The nanobody covers a mostly hydrophobic patch of strands, loops and helix, edged by charged side chains, on a polymerase beta nucleotidyltransferase domain-containing protein from Halobacteroidaceae. All structures and binding changes here are computed predictions, not observations.

Target: MNLNIYNEKIKDICEKEGIELMGVFGSVARGEEKDNSDIDIIIKYKKSDKSLFDLIRLENELTKLFGRKVDLLTDNSISPYIIDNVEKDLKLLYS

Starting nanobody: DVQLQASGGGSVQAGGSLRLSCVASQNLTKFIFVGWYRQVPGSQRERVALILLDTITYAGSVEGRFTISRDNAKNSIYLQMNNLKPEDSAVYYCRAMGYSDYWGQGTQVTVSS

The two are predicted to dock like this:
Amino acid sequence: MNLNIYNEKIKDICEKEGIELMGVFGSVARGEEKDNSDIDIIIKYKKSDKSLFDLIRLENELTKLFGRKVDLLTDNSISPYIIDNVEKDLKLLYS
Amino acid sequence: DVQLQASGGGSVQAGGSLRLSCVASQNLTKFIFVGWYRQVPGSQRERVALILLDTITYAGSVEGRFTISRDNAKNSIYLQMNNLKPEDSAVYYCRAMGYSDYWGQGTQVTVSS
Repeated sequence: MNLNIYNEKIKDICEKEGIELMGVFGSVARGEEKDNSDIDIIIKYKKSDKSLFDLIRLENELTKLFGRKVDLLTDNSISPYIIDNVEKDLKLLYS
Repeated sequence: DVQLQASGGGSVQAGGSLRLSCVASQNLTKFIFVGWYRQVPGSQRERVALILLDTITYAGSVEGRFTISRDNAKNSIYLQMNNLKPEDSAVYYCRAMGYSDYWGQGTQVTVSS
């Protein structure tokens, strides 16, 4: 799956939402996704003032943009299993 | 291009302490994660400590003895190593992952019994 075709819209969303970094990891980042694979996205906000509602809204907006379910991860949702996967697979989409 | 310069290694007796430093040539905010890894000859590099966004994780063998930290104003990542053991002897490498995967040159830590 080639997410580069969304670069302009990703930039617009990140600027609007105050995102400092956005990356993809997991099967999509490895090019191993199946037709209905979720997109694993990790983000860092510029400010730690976002609510759960803000995160759900962003996750829904990205799902609409990519045409696939987005699993959005922030520093509040990171587990040891996620750390291993990000360490191996991460690619930046916005910075 | 990003440069990572590791320092602070040396020889100490078991039970001693060392502080490793790693200076990056650009702002640490440009990286998703930074960390310290170590390698004994003949083995693969192993993760020692990692800062992913603001979440810190340690290898089980060093938890409670080692502390990773960063100072964004100095573009620096640190590893405070306390209660050192002979099995901690290795070359220690800092790492930063952003658009590319960057590694420092390594600094030798030797702990004698």

Numbering is sequential along each chain, not by an antibody scheme. At the start, binder Ile32 in CDR1 rests on target Leu21, Leu90 and Leu92, while CDR2 lies across target Ile42, Ile78 and Ile83. Binder Tyr37, Arg47 and Arg95 make polar contacts with target Glu87. Each variant is built on the template, the best design so far.

Versus the starting template, M97L with Y99T in CDR3 is predicted to bind about equally well. Binder Leu97 sits closer to target Leu90 than methionine does, but the small Thr99 gives up most of tyrosine's contact with target Leu92 and Ser95. Gain and loss may cancel, and the template stays.

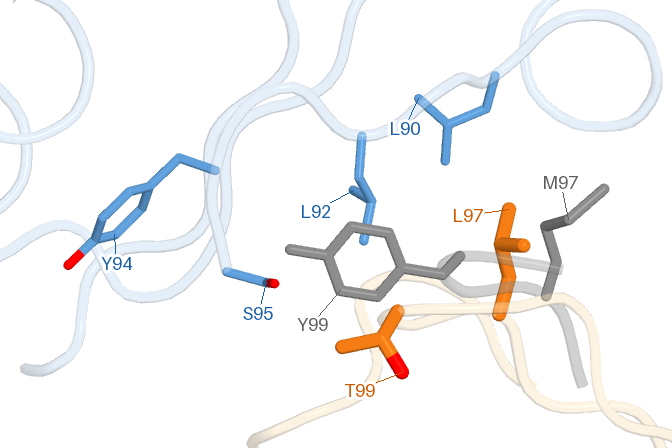
M97L and Y99T near target Leu90, Leu92 and Ser95, with old side chains gray, new ones orange and target residues blue. Dashes in these pictures mark polar contacts in a single prediction; the description keeps to bonds found in a majority of the models.

The modelled effect of L53Y with Y99F is to leave binding roughly as it is. In CDR2, binder Tyr53 trades contact with target Lys44 for Leu73 and hydrogen-bonds to the target Ile43 backbone, while Phe99 only grazes target Leu92 and Ser95. Neither edit is kept.

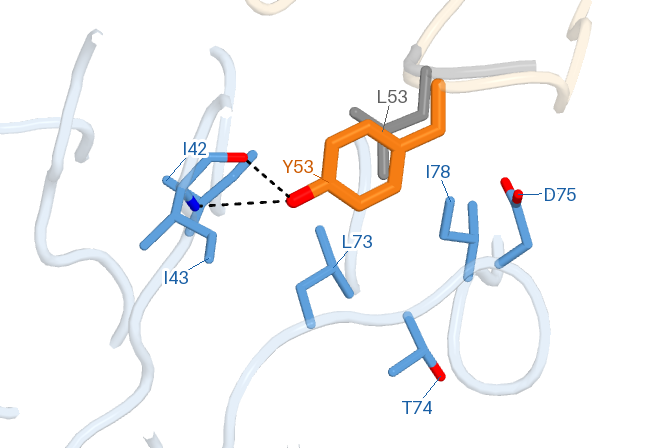
L53Y among target Ile42, Ile43, Leu73 and Asp75, with the old binder laid onto the new pose.

I32F with Y99F likely favors complex formation, according to the prediction. Binder Phe32 keeps isoleucine's three target leucines and also reaches target Met22, Gly23 and Ile42, while Phe99 retains tyrosine's contacts. The broader ring filling a hydrophobic site is the plausible cause, though neither edit is tested alone. This becomes the template.

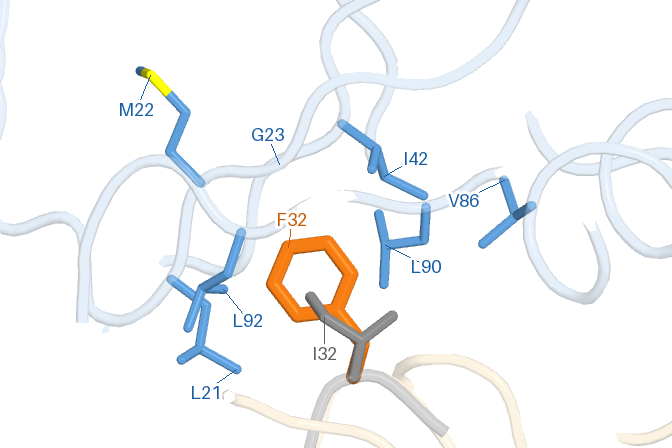
I32F among target Leu21, Met22, Gly23, Ile42, Leu90 and Leu92.

Against this template, F32R with D54K is predicted to bind far worse. No reliable pose emerges, so there are no new contacts to read. Replacing binder Phe32 with a charge among target leucines is probably costly, and may swamp any attraction between binder Lys54 and target Asp75.

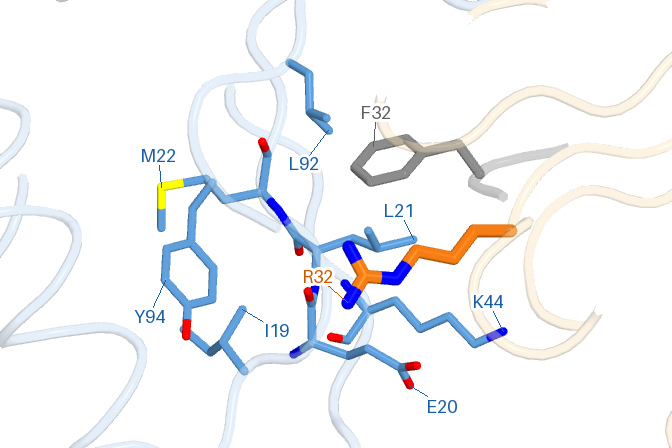
F32R near target Leu21, Met22 and Leu92, with the variant laid onto the earlier design's pose.

D54S with T55V in CDR2 strengthens computed binding. Binder Asp54 sits near the like charge of target Asp75, whereas Ser54 hydrogen-bonds to it. Binder Val55 keeps threonine's contact with target Ile78 using a wholly nonpolar side chain. Both changes suit their neighbors, and both enter the template.

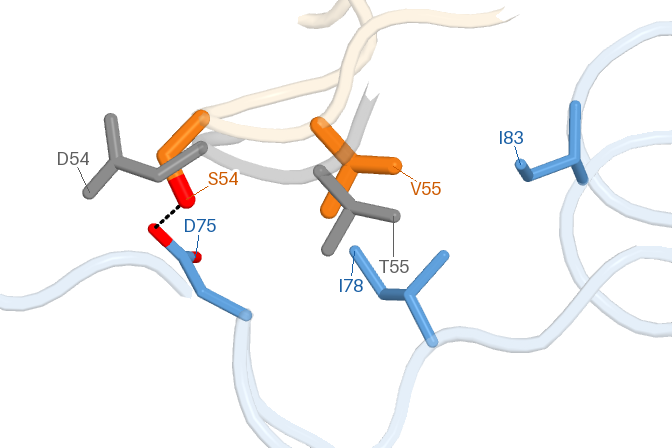
D54S and T55V beside target Asp75 and Ile78.

L53I with V55P is expected to strongly disfavor complex formation. Binder Ile53 still meets target Ile42, Lys44 and Asp75, and Pro55 still meets target Ile78. Elsewhere, contacts shift: binder Phe32 loses target Val86, and binder Thr57 loses target Ile83. Proline may strain the loop, but the contacts hardly explain so large a drop.

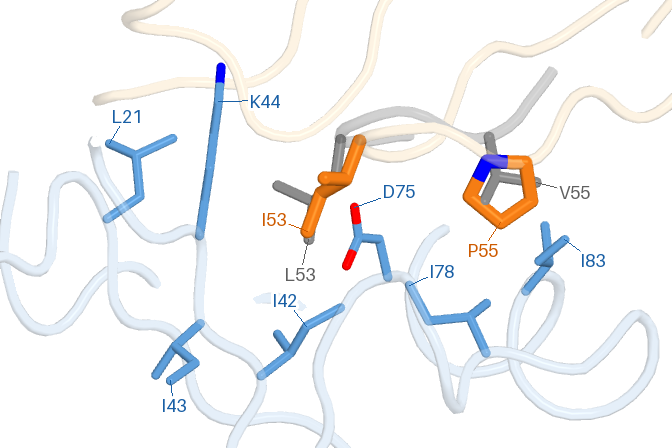
L53I and V55P near target Ile42, Lys44, Asp75 and Ile78.

Compared with the template, L52W with F99D binds far worse in the prediction. The nanobody adopts a different pose, with Trp52 leaving the leucine's site on target Ile83 and Val86 for the area around target Ile42 and Asp75. Binder Asp99 abandons target Leu92, Tyr94 and Ser95. Tryptophan may be too bulky for the original site, and aspartate too polar for its own.

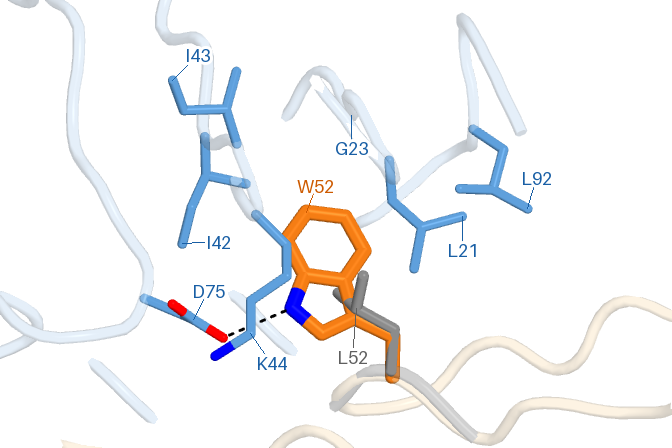
L52W near target Leu21, Ile42 and Asp75, with the old binder laid onto the new pose.

What L53I with G98N does to predicted binding is weaken it. Binder Ile53 keeps leucine's partners, and Asn98 in CDR3, like glycine, only brushes target Leu92. Binder Phe32, Tyr37 and Met97 lose close contact with target Val86, Glu87 and Leu90 respectively, suggesting a looser fit along that edge.

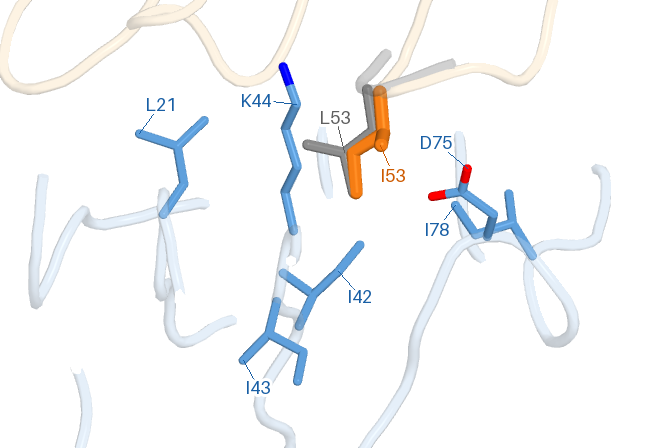
L53I beside target Ile42, Lys44 and Asp75.

T29L with T57D likely disfavors complex formation in the model. Binder Leu29 in CDR1 remains peripheral, skimming target Glu20, Leu21 and now Lys44. Binder Asp57 in CDR2 keeps threonine's contact with target Ile83, but puts a charge against a hydrocarbon side chain, which may account for the loss.

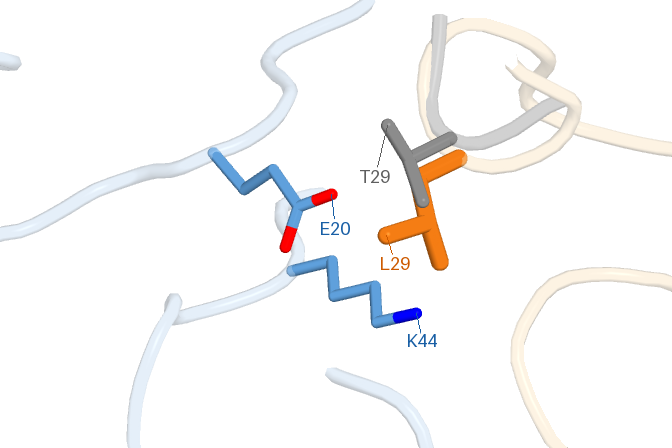
T29L near target Glu20 and Lys44.

Relative to the template, L53F with G98A is computed to bind worse. Binder Phe53 adds target Ile43 to leucine's contacts, Ala98 stays at the fringe of target Leu92, and binder Phe32 slips off target Val86. The contacts offer no clear cause, though both replacements of binder Gly98 could restrict a useful backbone shape.

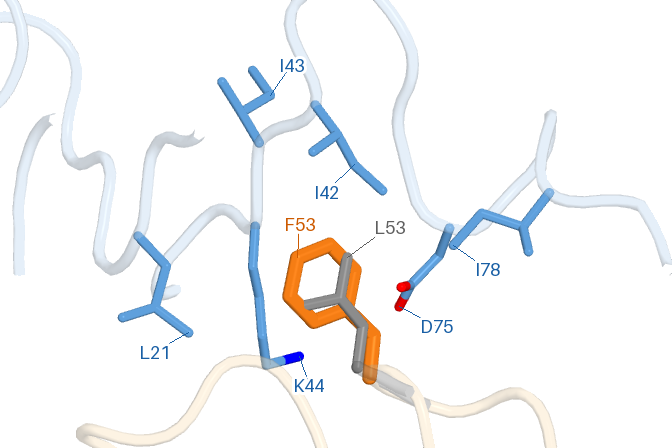
L53F among target Ile42, Ile43, Lys44 and Asp75.

The predicted effect of T57V with M97I is weaker binding. Binder Val57 and Ile97 keep their respective target partners, Ile83 and Leu90. Despite gains elsewhere, binder Phe32, Phe33 and Arg47 lose close contact with target Val86, Leu90 and Glu87. Branching next to the backbone at position 97 may disturb these neighbors.

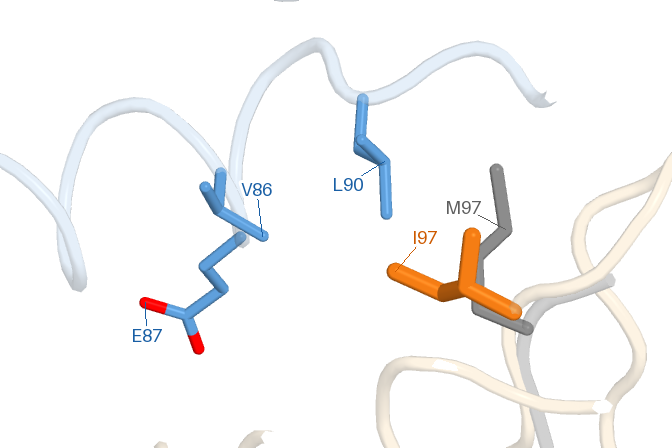
M97I near target Val86, Glu87 and Leu90.

L52W with M97I is expected to disfavor complex formation heavily. The complex has no dependable pose. Both variants carrying binder Trp52 lose the template's arrangement, which supports the inference that the space by target Ile83 and Val86 cannot hold so large a ring.

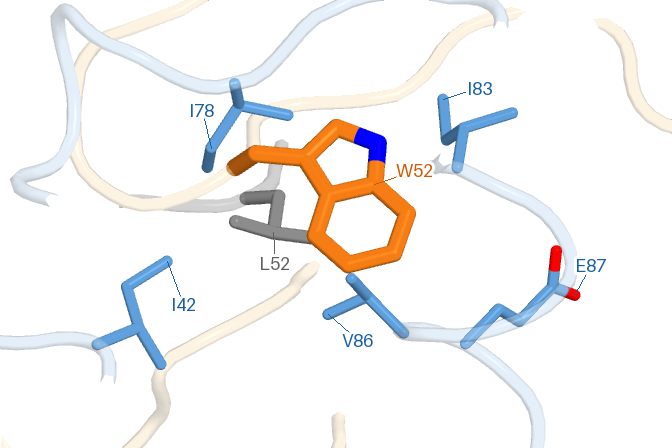
L52W with target Ile42, Ile78, Ile83, Val86 and Glu87.

Versus the template, L53I with S54D is predicted to bind worse. Binder Ile53 again keeps leucine's partners, while Asp54 replaces the hydrogen bond to target Asp75 with the original repulsion. That fits a preference for serine here, although isoleucine, present in other weakened variants, may share the blame.

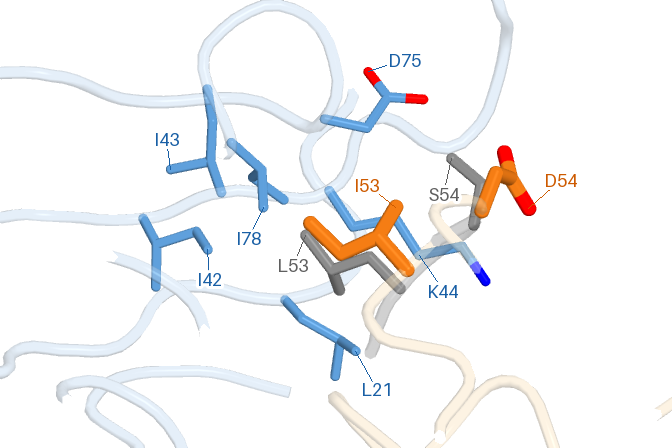
L53I and S54D near target Ile42, Lys44 and Asp75.

F31Y with L52M leaves modelled binding about as it is. Binder Tyr31 in CDR1, like phenylalanine, scarcely reaches target Leu21. Flexible Met52 keeps target Ile83 and Val86 and extends to Ile78 and Glu87. The extra reach brings no net benefit, so the template stands.

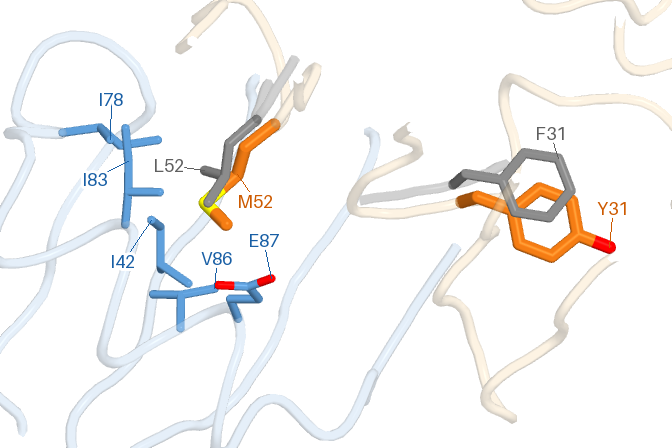
L52M among target Ile78, Ile83, Val86 and Glu87.

F33N with L53N likely disfavors complex formation by a wide computed margin. In CDR1, binder Asn33 loses the ring's contact with target Leu90 and nearly all of it with Glu87. Binder Asn53 hydrogen-bonds to target Asp75 and the Ile43 backbone but leaves Ile42. The new bonds apparently cannot repay the lost hydrophobic burial.

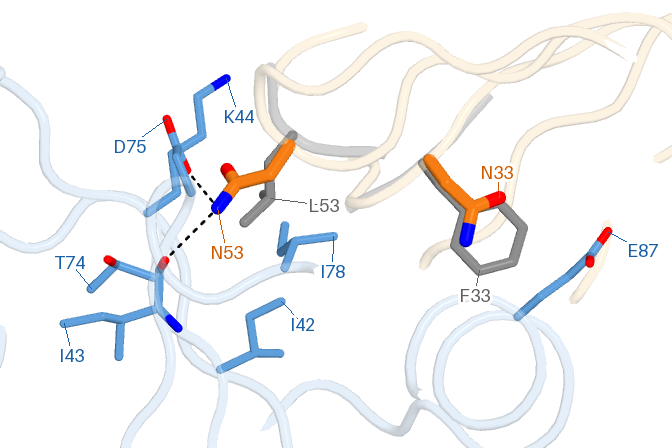
F33N and L53N near target Ile42, Ile43, Asp75 and Glu87.

Against the template, L52V with M97K is predicted to bind better. The smaller binder Val52 keeps target Ile83 and releases Val86, while Lys97 lies on target Leu90 as methionine does, presumably through its hydrocarbon stem. Binder Leu50 gains target Glu87 and binder Phe99 gains target Leu93, yet binder Arg95 loses its salt bridge to Glu87. Added positive charge may suit this acidic neighborhood, but the contacts do not settle the cause. Both edits are kept.

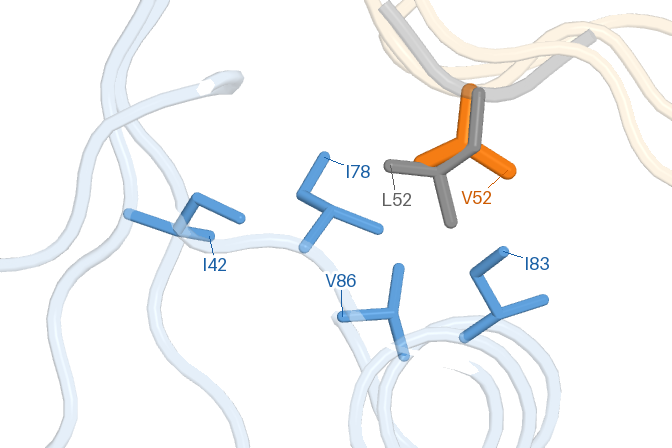
L52V near target Ile78, Ile83 and Val86.

This last template is the best overall, carrying I32F, L52V, D54S, T55V, M97K and Y99F. It is predicted to bind far better than the start, with a confidently modelled interface.

Final nanobody: DVQLQASGGGSVQAGGSLRLSCVASQNLTKFFFVGWYRQVPGSQRERVALIVLSVITYAGSVEGRFTISRDNAKNSIYLQMNNLKPEDSAVYYCRAKGFSDYWGQGTQVTVSS

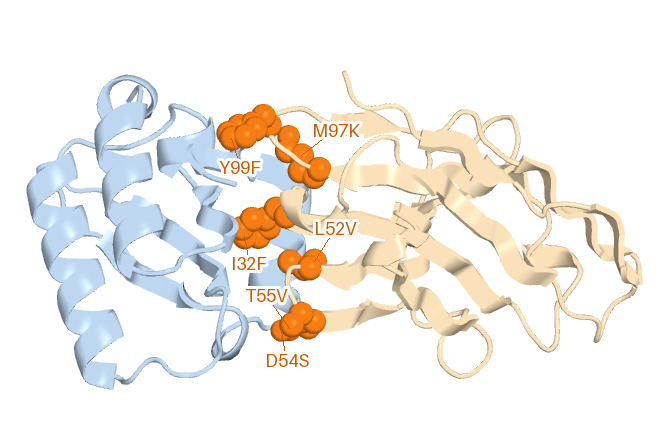
The final complex, with the target pale blue, the binder pale orange and side chains that differ from the start as orange spheres.

For this target, the predictions favor a hydrophobic center with well-matched polar edges, though paired edits leave individual preferences inferred. Binder position 32 suits an aromatic ring against target Ile42, Leu90 and Leu92, supported by Phe33 over target Val86 and Glu87 and by Phe99 along the strand at target Leu92. In CDR2, they favor a modest aliphatic residue at 52, leucine at 53 (tyrosine appears tolerated), serine at 54 to bond with target Asp75, valine at 55 against target Ile78, and threonine at 57 against target Ile83. Binder Tyr37 and Arg47 hold target Glu87, with Arg47 also pairing with target Asp84. Position 97 suits a chain unbranched near the backbone, such as lysine, over target Leu90, followed by glycine at 98.

The predictions argue against charges at binder positions 32, 57 and 99, aspartate at 54, tryptophan at 52, proline at 55, isoleucine at 53 or 97, and asparagine in place of the hydrophobic residues at 33 and 53.